A helical minibinder against a Chryseolinea response regulator receiver domain

The starting design is a 68-residue minibinder that lays two helices against a response regulator receiver domain-containing protein from Chryseolinea. All structures and binding effects described here are computed, and none has been measured.

Target sequence, which may be one domain of the protein: MTKEQKLDLVLLIDDDDVVNILNTIMLRQTGQVESILAIQSAEKALETLSTFQRENKWPALIFVDINMPGMDGWEFIDQFRENFSPYKQKCVICLLSSSLDPRDKQKATQSDMVDHYASKPLTKEVVHTLWKKYVDFVTT

Starting design: SVEEDRLNVEHVERVLRVASMLQRNDMGDGSVSERHKARMREIFRIVRATLLRRLPAARRAYAEALAQ

Predicted complex (target, then binder):
């Protein structure tokens, strides 16, 4: 990855603090991310996105785990569509899973809110893939 | 279920492998300070200790599910 295009903000949404720590370290090791915000619930993440909207601020990448207590990752995607769909063009959304369930992969492929589906924790290859998608947004 | 417990074992194993790889990458040659290296060693020590507790628990749950 080059250092010419940095990701100003990446949002990590996962109730497992160990996974959030490792994903944060992975993102920092790329050298391509300015700020990382880790949040342990989908509900808090939606509140944070509402605050970002009011502050004229938005994440470049959103990583959201499917299996969370309370509101799960699919419910988060439903709420994102209802409340923030005009902002979808400003970010790349990746669903993360502890398993590679073909039903979740098919559902992710069919969603217009989800750009990628991958296993957790993050790898540099997944981060690079999403960085490319984001750069394509901002350069075209 | 047996499948859920098996997938949880695989997940914890994958998390442990990723943690080990990230630690190796952090220990590569570089311009990072000794203070940063010491802080990262402590973070990885805590993460590894947590995962090494989680893995036997996950394996026991899977073994118990198979015995049903």
């Amino acid at each position: 990855m080059t250092k010419e295009q940095k990701l100003d903000l990446v949002l990590l949404i996962d109730d497992d603090d160990v996974v959030n720590i490792l994903n944060t370290i992975m993102l920092r090791q790329t050298g391509q991310v300015e700020s990382i915000l880790a949040i342990q619930s989908a509900e808090k993440a939606l509140e944070t996105l509402s605050t970002f909207q009011r502050e004229n601020k938005w994440p470049a990448l959103i990583f959201v785990d499917i299996n969370m207590p309370g509101m799960d990752g699919w419910e988060f995607i439903d709420q994102f569509r209802e409340n923030f769909s005009p902002y979808k063009q400003k970010c790349v959304i990746c669903l993360l899973s502890s398993s590679l369930d073909p039903r979740d992969k098919q559902k992710a492929t069919q969603s217009d809110m989800v750009d990628h589906y991958a296993s957790k924790p993050l790898t540099k290859e997944v981060v690079h893939t999403l960085w490319k998608k984001y750069v394509d947004f901002v350069t075209t | 279920s047996v499948e859920e417990d098996r997938l949880n074992v695989e997940h914890v194993e994958r998390v442990l492998r990723v943690a080990s790889m990230l630690q190796r990458n952090d220990m590569g040659d570089g311009s990072v300070s000794e203070r940063h290296k010491a802080r990262m060693r402590e973070i990885f020590r805590i993460v590894r200790a947590t995962l090494l507790r989680r893995l036997p628990a996950a394996r026991r749950a899977y073994a118990e599910a198979l015995a049903q």

The binder's first helix runs along target loop residues S98, S99, K120 and P121 and reaches the helical residues L22, I25, M26 and Q29. Its second helix covers target V18, L22 and I25 and forms a salt bridge with target D16. Each candidate is built from the best design so far and compared with it, and all substitutions are in the binder.

(1) L22M alters a first-helix leucine that packs against target L22, I25 and M26 and hydrogen-bonds through its backbone to target Q29. From what the model says, L22M likely diminishes binding greatly. Methionine keeps all three packing partners, but the hydrogen bond disappears. Its longer, more flexible side chain may seat the helix differently.

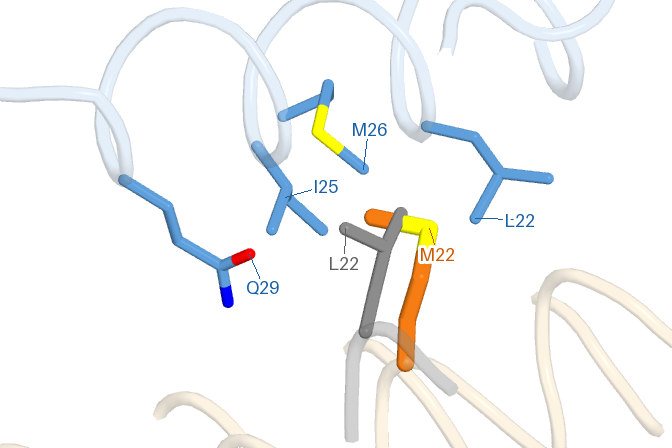
Binder L22M with target L22, I25, M26 and Q29, showing the old side chain in gray, the new one in orange and target residues in blue. Throughout, dashed lines are the polar contacts of just the one model drawn; the description keeps to bonds found in a majority of the models.

(2) V2A shortens a residue at the start of the first helix that has no consistent contact with the target. After V2A, the predicted affinity is much lower. The model cannot place the binder reliably, a result the contacts do not explain.

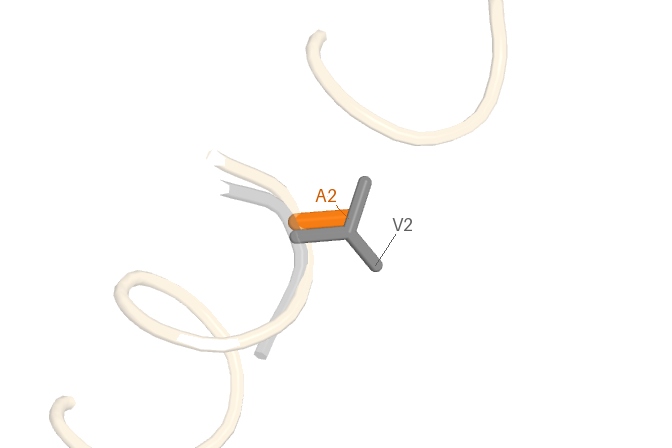
Binder V2A, with no target residue near enough to draw.

(3) R54K replaces the second-helix arginine that forms the salt bridge with target D16 and rests against target V18. With R54K introduced, the modelled affinity falls sharply. No dependable binding mode emerges. Lysine keeps the charge, so the reach and multiple hydrogen-bond donors of arginine may be what suits this aspartate.

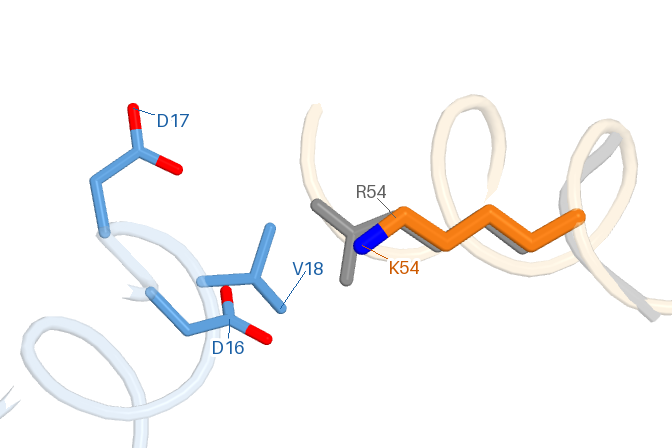
Binder R54K with target D16, D17 and V18.

(4) R14K changes a first-helix arginine that hydrogen-bonds to the backbone of target S98 and K120. The change seems to hurt predicted binding badly. The binder's placement becomes uncertain. Arginine's broad guanidinium group can bridge two backbone sites, which a single lysine amine probably does less well.

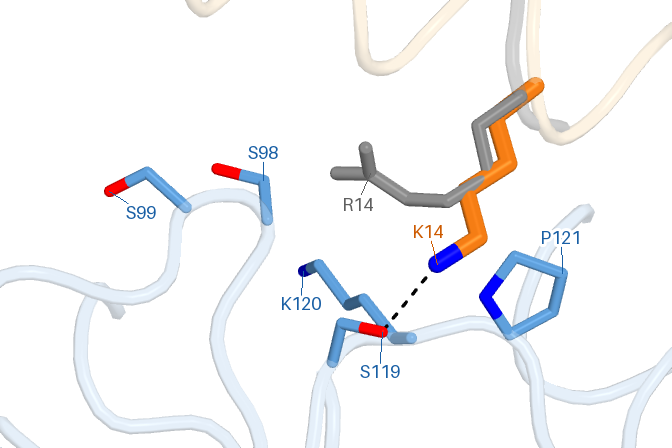
Binder R14K with target S98, S99, S119, K120 and P121.

(5) F44L removes a second-helix aromatic ring that lies against target I25. According to the model, F44L likely weakens binding considerably. Leucine still touches I25, but binder L22 loses both its packing with target L22 and its hydrogen bond to target Q29. The ring's bulk may help hold the neighbouring helix in position.

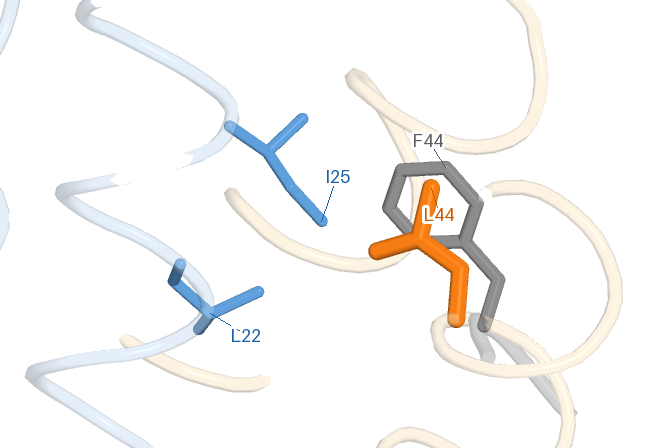
Binder F44L with target L22 and I25.

(6) H11S replaces a first-helix histidine that sits against target S98 and K120. After H11S, the expected affinity is far lower. The model settles on no clear arrangement of the two proteins. Serine is probably too small to cover the loop surface that the ring occupies.

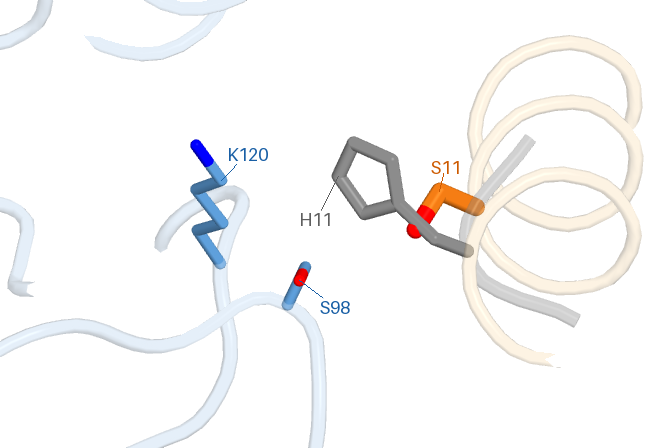
Binder H11S, overlaid on the earlier design's pose, with target S98 and K120.

(7) H11F/A67R changes the same histidine, together with an alanine at the end of the second helix that makes no lasting target contact. With both introduced, the computed affinity drops steeply. The complex has no reliable geometry. Phenylalanine preserves a ring beside target S98 and K120, and the loss cannot be assigned to either substitution.

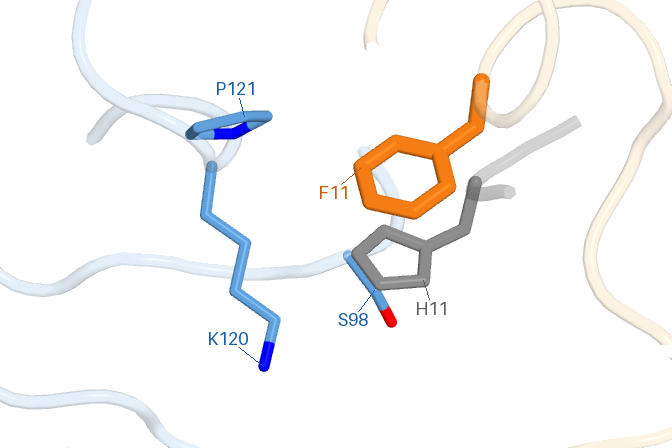
Binder H11F, overlaid on the earlier design's pose, with target S98, K120 and P121.

(8) N25H/R54K alters a first-helix asparagine that only grazes target Q29 and K124, along with the arginine paired with target D16. The pair seems to do substantial harm to predicted binding. The binder is not placed with any certainty. R54K alone has a similar effect, so little can be learned about N25H.

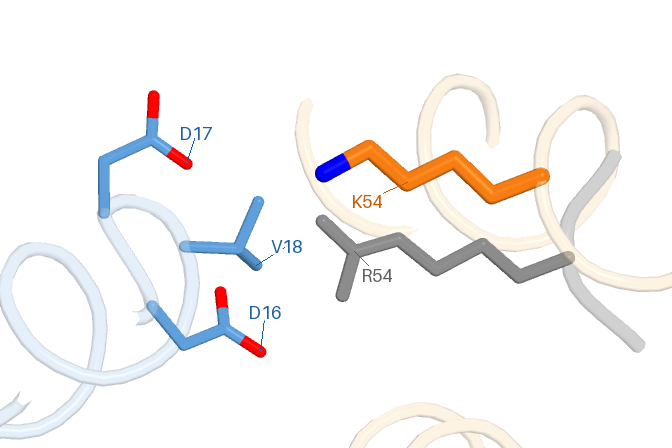
Binder R54K with target D16, D17 and V18.

(9) L22N puts a polar amide in place of the leucine that faces target L22, I25 and M26. The model indicates that L22N likely diminishes binding severely. It finds no trustworthy bound structure. These nonpolar side chains offer asparagine little in return for shedding its surrounding water, which may account for the loss.

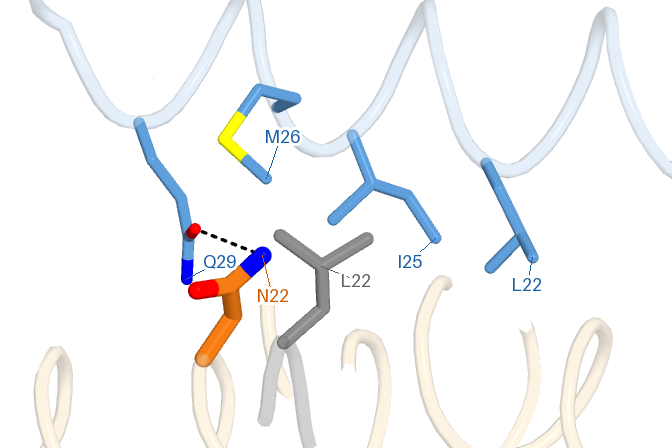
Binder L22N with target L22, I25, M26 and Q29.

(10) E42R reverses the charge of a second-helix residue that has no regular contact with the target. After E42R, the predicted affinity is higher, and this candidate becomes the best design so far. The arginine also makes no regular contact, so the interface does not explain the gain. An effect on overall charge or on the binder's own fold is possible.

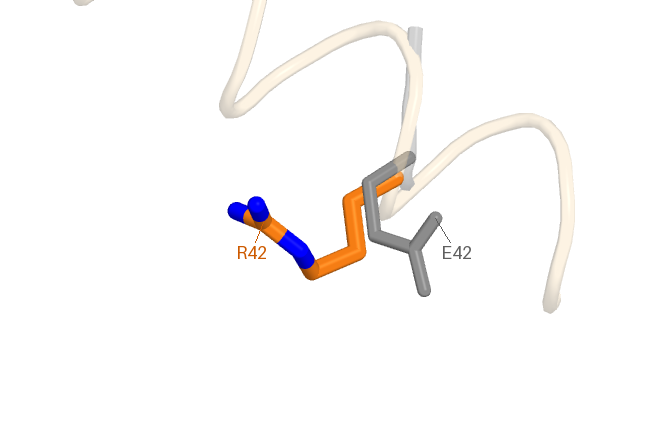
Binder E42R, with no target residue near enough to draw.

(11) R14Y/V47F, made on the E42R design, replaces the arginine bonded to the backbone of target S98 and K120 and a second-helix valine lying against target I21 and L22. With these introduced, the modelled affinity falls a long way. No convincing complex results. Tyrosine may fail to reproduce the backbone bonds and phenylalanine may crowd the target helix, but the two effects are not separated.

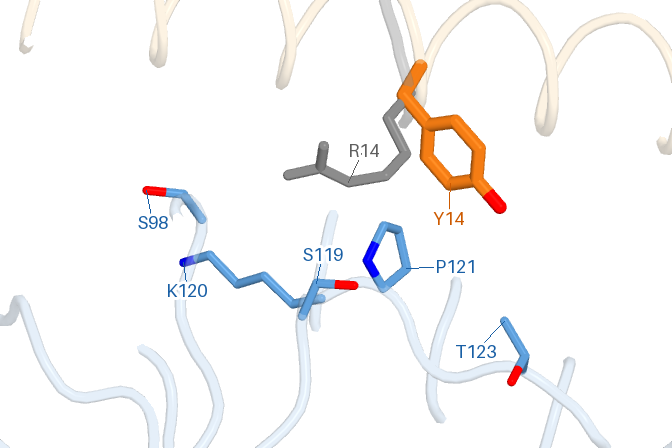
Binder R14Y, overlaid on the earlier design's pose, with target S98, S119, K120, P121 and T123.

(12) F44Y adds a hydroxyl to the ring that packs against target I25. The change seems to hurt predicted binding greatly in this design. The model loses confidence in where the binder sits. The ring is retained, and the contacts give no clear reason for so large an effect.

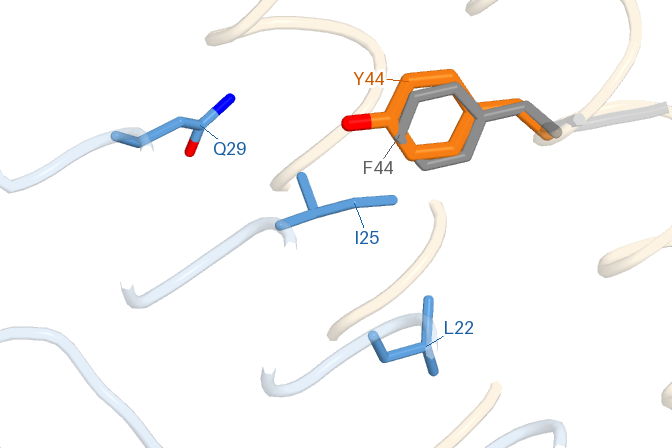
Binder F44Y with target L22, I25 and Q29.

(13) L22W enlarges the leucine that meets target L22, I25 and M26. From what the model says, L22W likely reduces binding a great deal. No well-defined binding mode remains. Tryptophan is hydrophobic but probably too bulky, and together with the methionine and asparagine results this suggests that shape matters as well as nonpolar character.

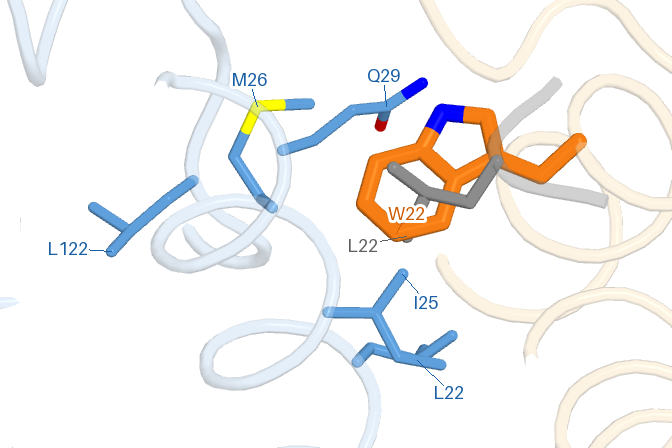
Binder L22W with target L22, I25, M26, Q29 and L122.

(14) N25L/R54H replaces the asparagine, which in the E42R design hydrogen-bonds to target Q29, and the arginine that contacts target D16 and V18. After these substitutions, the computed affinity is much lower. The binder's position is unresolved. Leucine's side chain cannot hydrogen-bond, and histidine is shorter than arginine and mostly uncharged, so either could contribute.

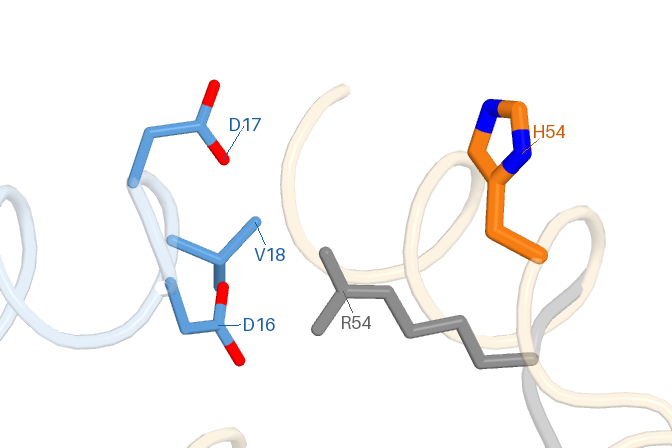
Binder R54H, overlaid on the earlier design's pose, with target D16, D17 and V18.

(15) R54L puts a nonpolar side chain in place of the arginine beside target D16 and V18. With R54L introduced, the expected affinity falls sharply. The model offers no reliable complex. Leucine could in principle pack against V18 but cannot pair with D16, which points to the salt bridge as the arginine's main contribution.

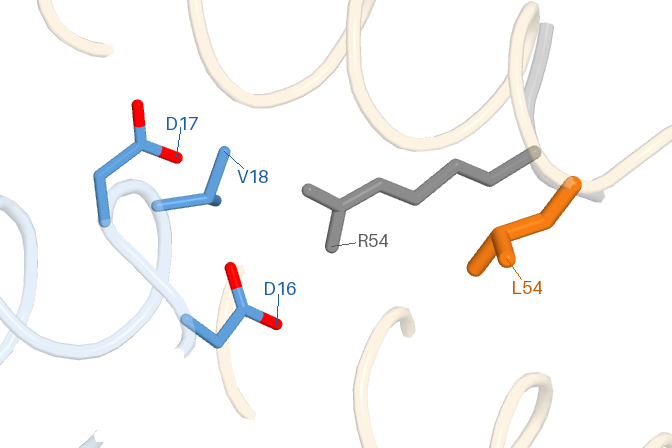
Binder R54L, overlaid on the earlier design's pose, with target D16, D17 and V18.

(16) L22K brings a positive charge to the position that packs against target L22, I25 and M26. The change seems to damage predicted binding heavily. The docking is again uncertain. Burying a charge on this hydrophobic patch is probably costly, and lysine also lacks leucine's compact, branched shape.

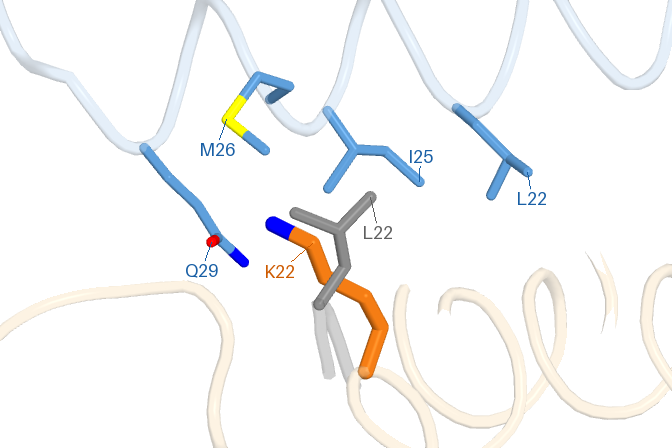
Binder L22K, overlaid on the earlier design's pose, with target L22, I25, M26 and Q29.

(17) V15Q lengthens a first-helix residue that rests on target P121. According to the model, V15Q likely enhances binding, and it is carried forward with E42R. Glutamine keeps the P121 contact and also reaches target L22, while binder A19 loses its contact with target L22 and binder R54 its packing with target V18. The longer side chain may help by spanning the target's loop and helix, and glutamine generally suits a helix better than valine does.

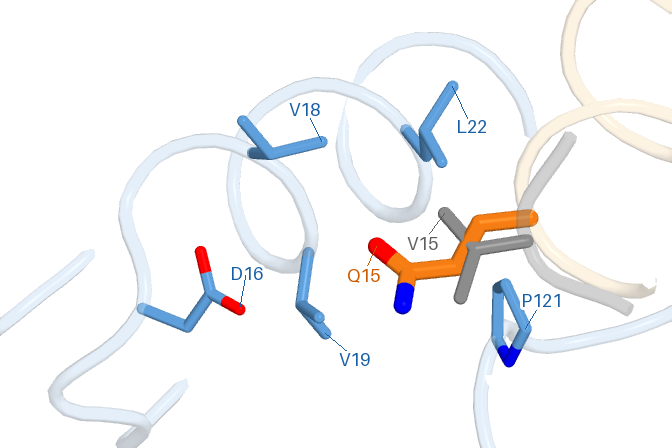
Binder V15Q with target D16, V18, V19, L22 and P121.

(18) H11F/F44Y, made on the E42R/V15Q design, changes the histidine against target S98 and K120 and the phenylalanine against target I25. After H11F/F44Y, the predicted affinity is higher, and both substitutions are kept. Each new ring retains its predecessor's partners, and binder D26 gains a hydrogen bond to target Q29. Neither substitution can be credited alone. Both appear in much poorer candidates (7 and 12), so their effect may depend on each other or on the surrounding sequence, including Q15.

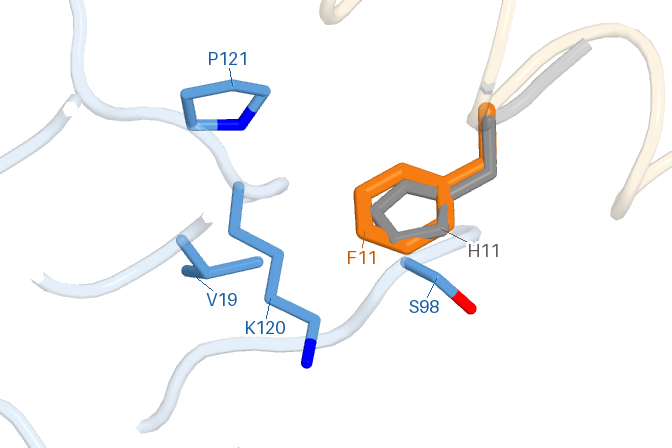
Binder H11F with target V19, S98, K120 and P121.

The best design overall carries H11F/V15Q/E42R/F44Y. It is predicted to bind far better than the starting design, and its interface is modelled with confidence.

Final design: SVEEDRLNVEFVERQLRVASMLQRNDMGDGSVSERHKARMRRIYRIVRATLLRRLPAARRAYAEALAQ

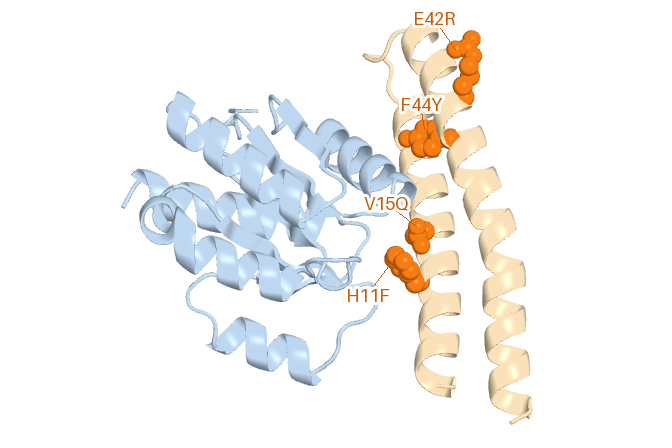
The final complex, with the target in pale blue, the binder in pale orange and side chains that differ from the start as orange spheres.

The predictions favor a binder that covers the target's hydrophobic helical face and has an arginine on each of two polar sites. Binder R54 pairs with target D16, and binder R14 bonds to the backbone of target S98 and K120; lysine stands in for neither. Against target L22, I25 and M26, they favor leucine at binder position 22 over more flexible, bulkier, polar or charged side chains.

They also favor rings at binder position 11, against target S98 and K120, and at position 44, against target I25, although the preferred ring appears to depend on context. At position 15 they favor glutamine, which reaches both target P121 and L22. In the final model, binder N25 and D26 hydrogen-bond to target Q29 and D26 forms a salt bridge with target R28, while binder L7, V18, M40, V47, T50 and L51 complete the packing. These supporting positions are not tested individually. The changes to avoid, by these predictions, are replacing R14, R54 or L22 in the binder and removing either ring. Positions away from the interface should not be assumed neutral, since V2A and E42R shift the predicted binding in opposite directions.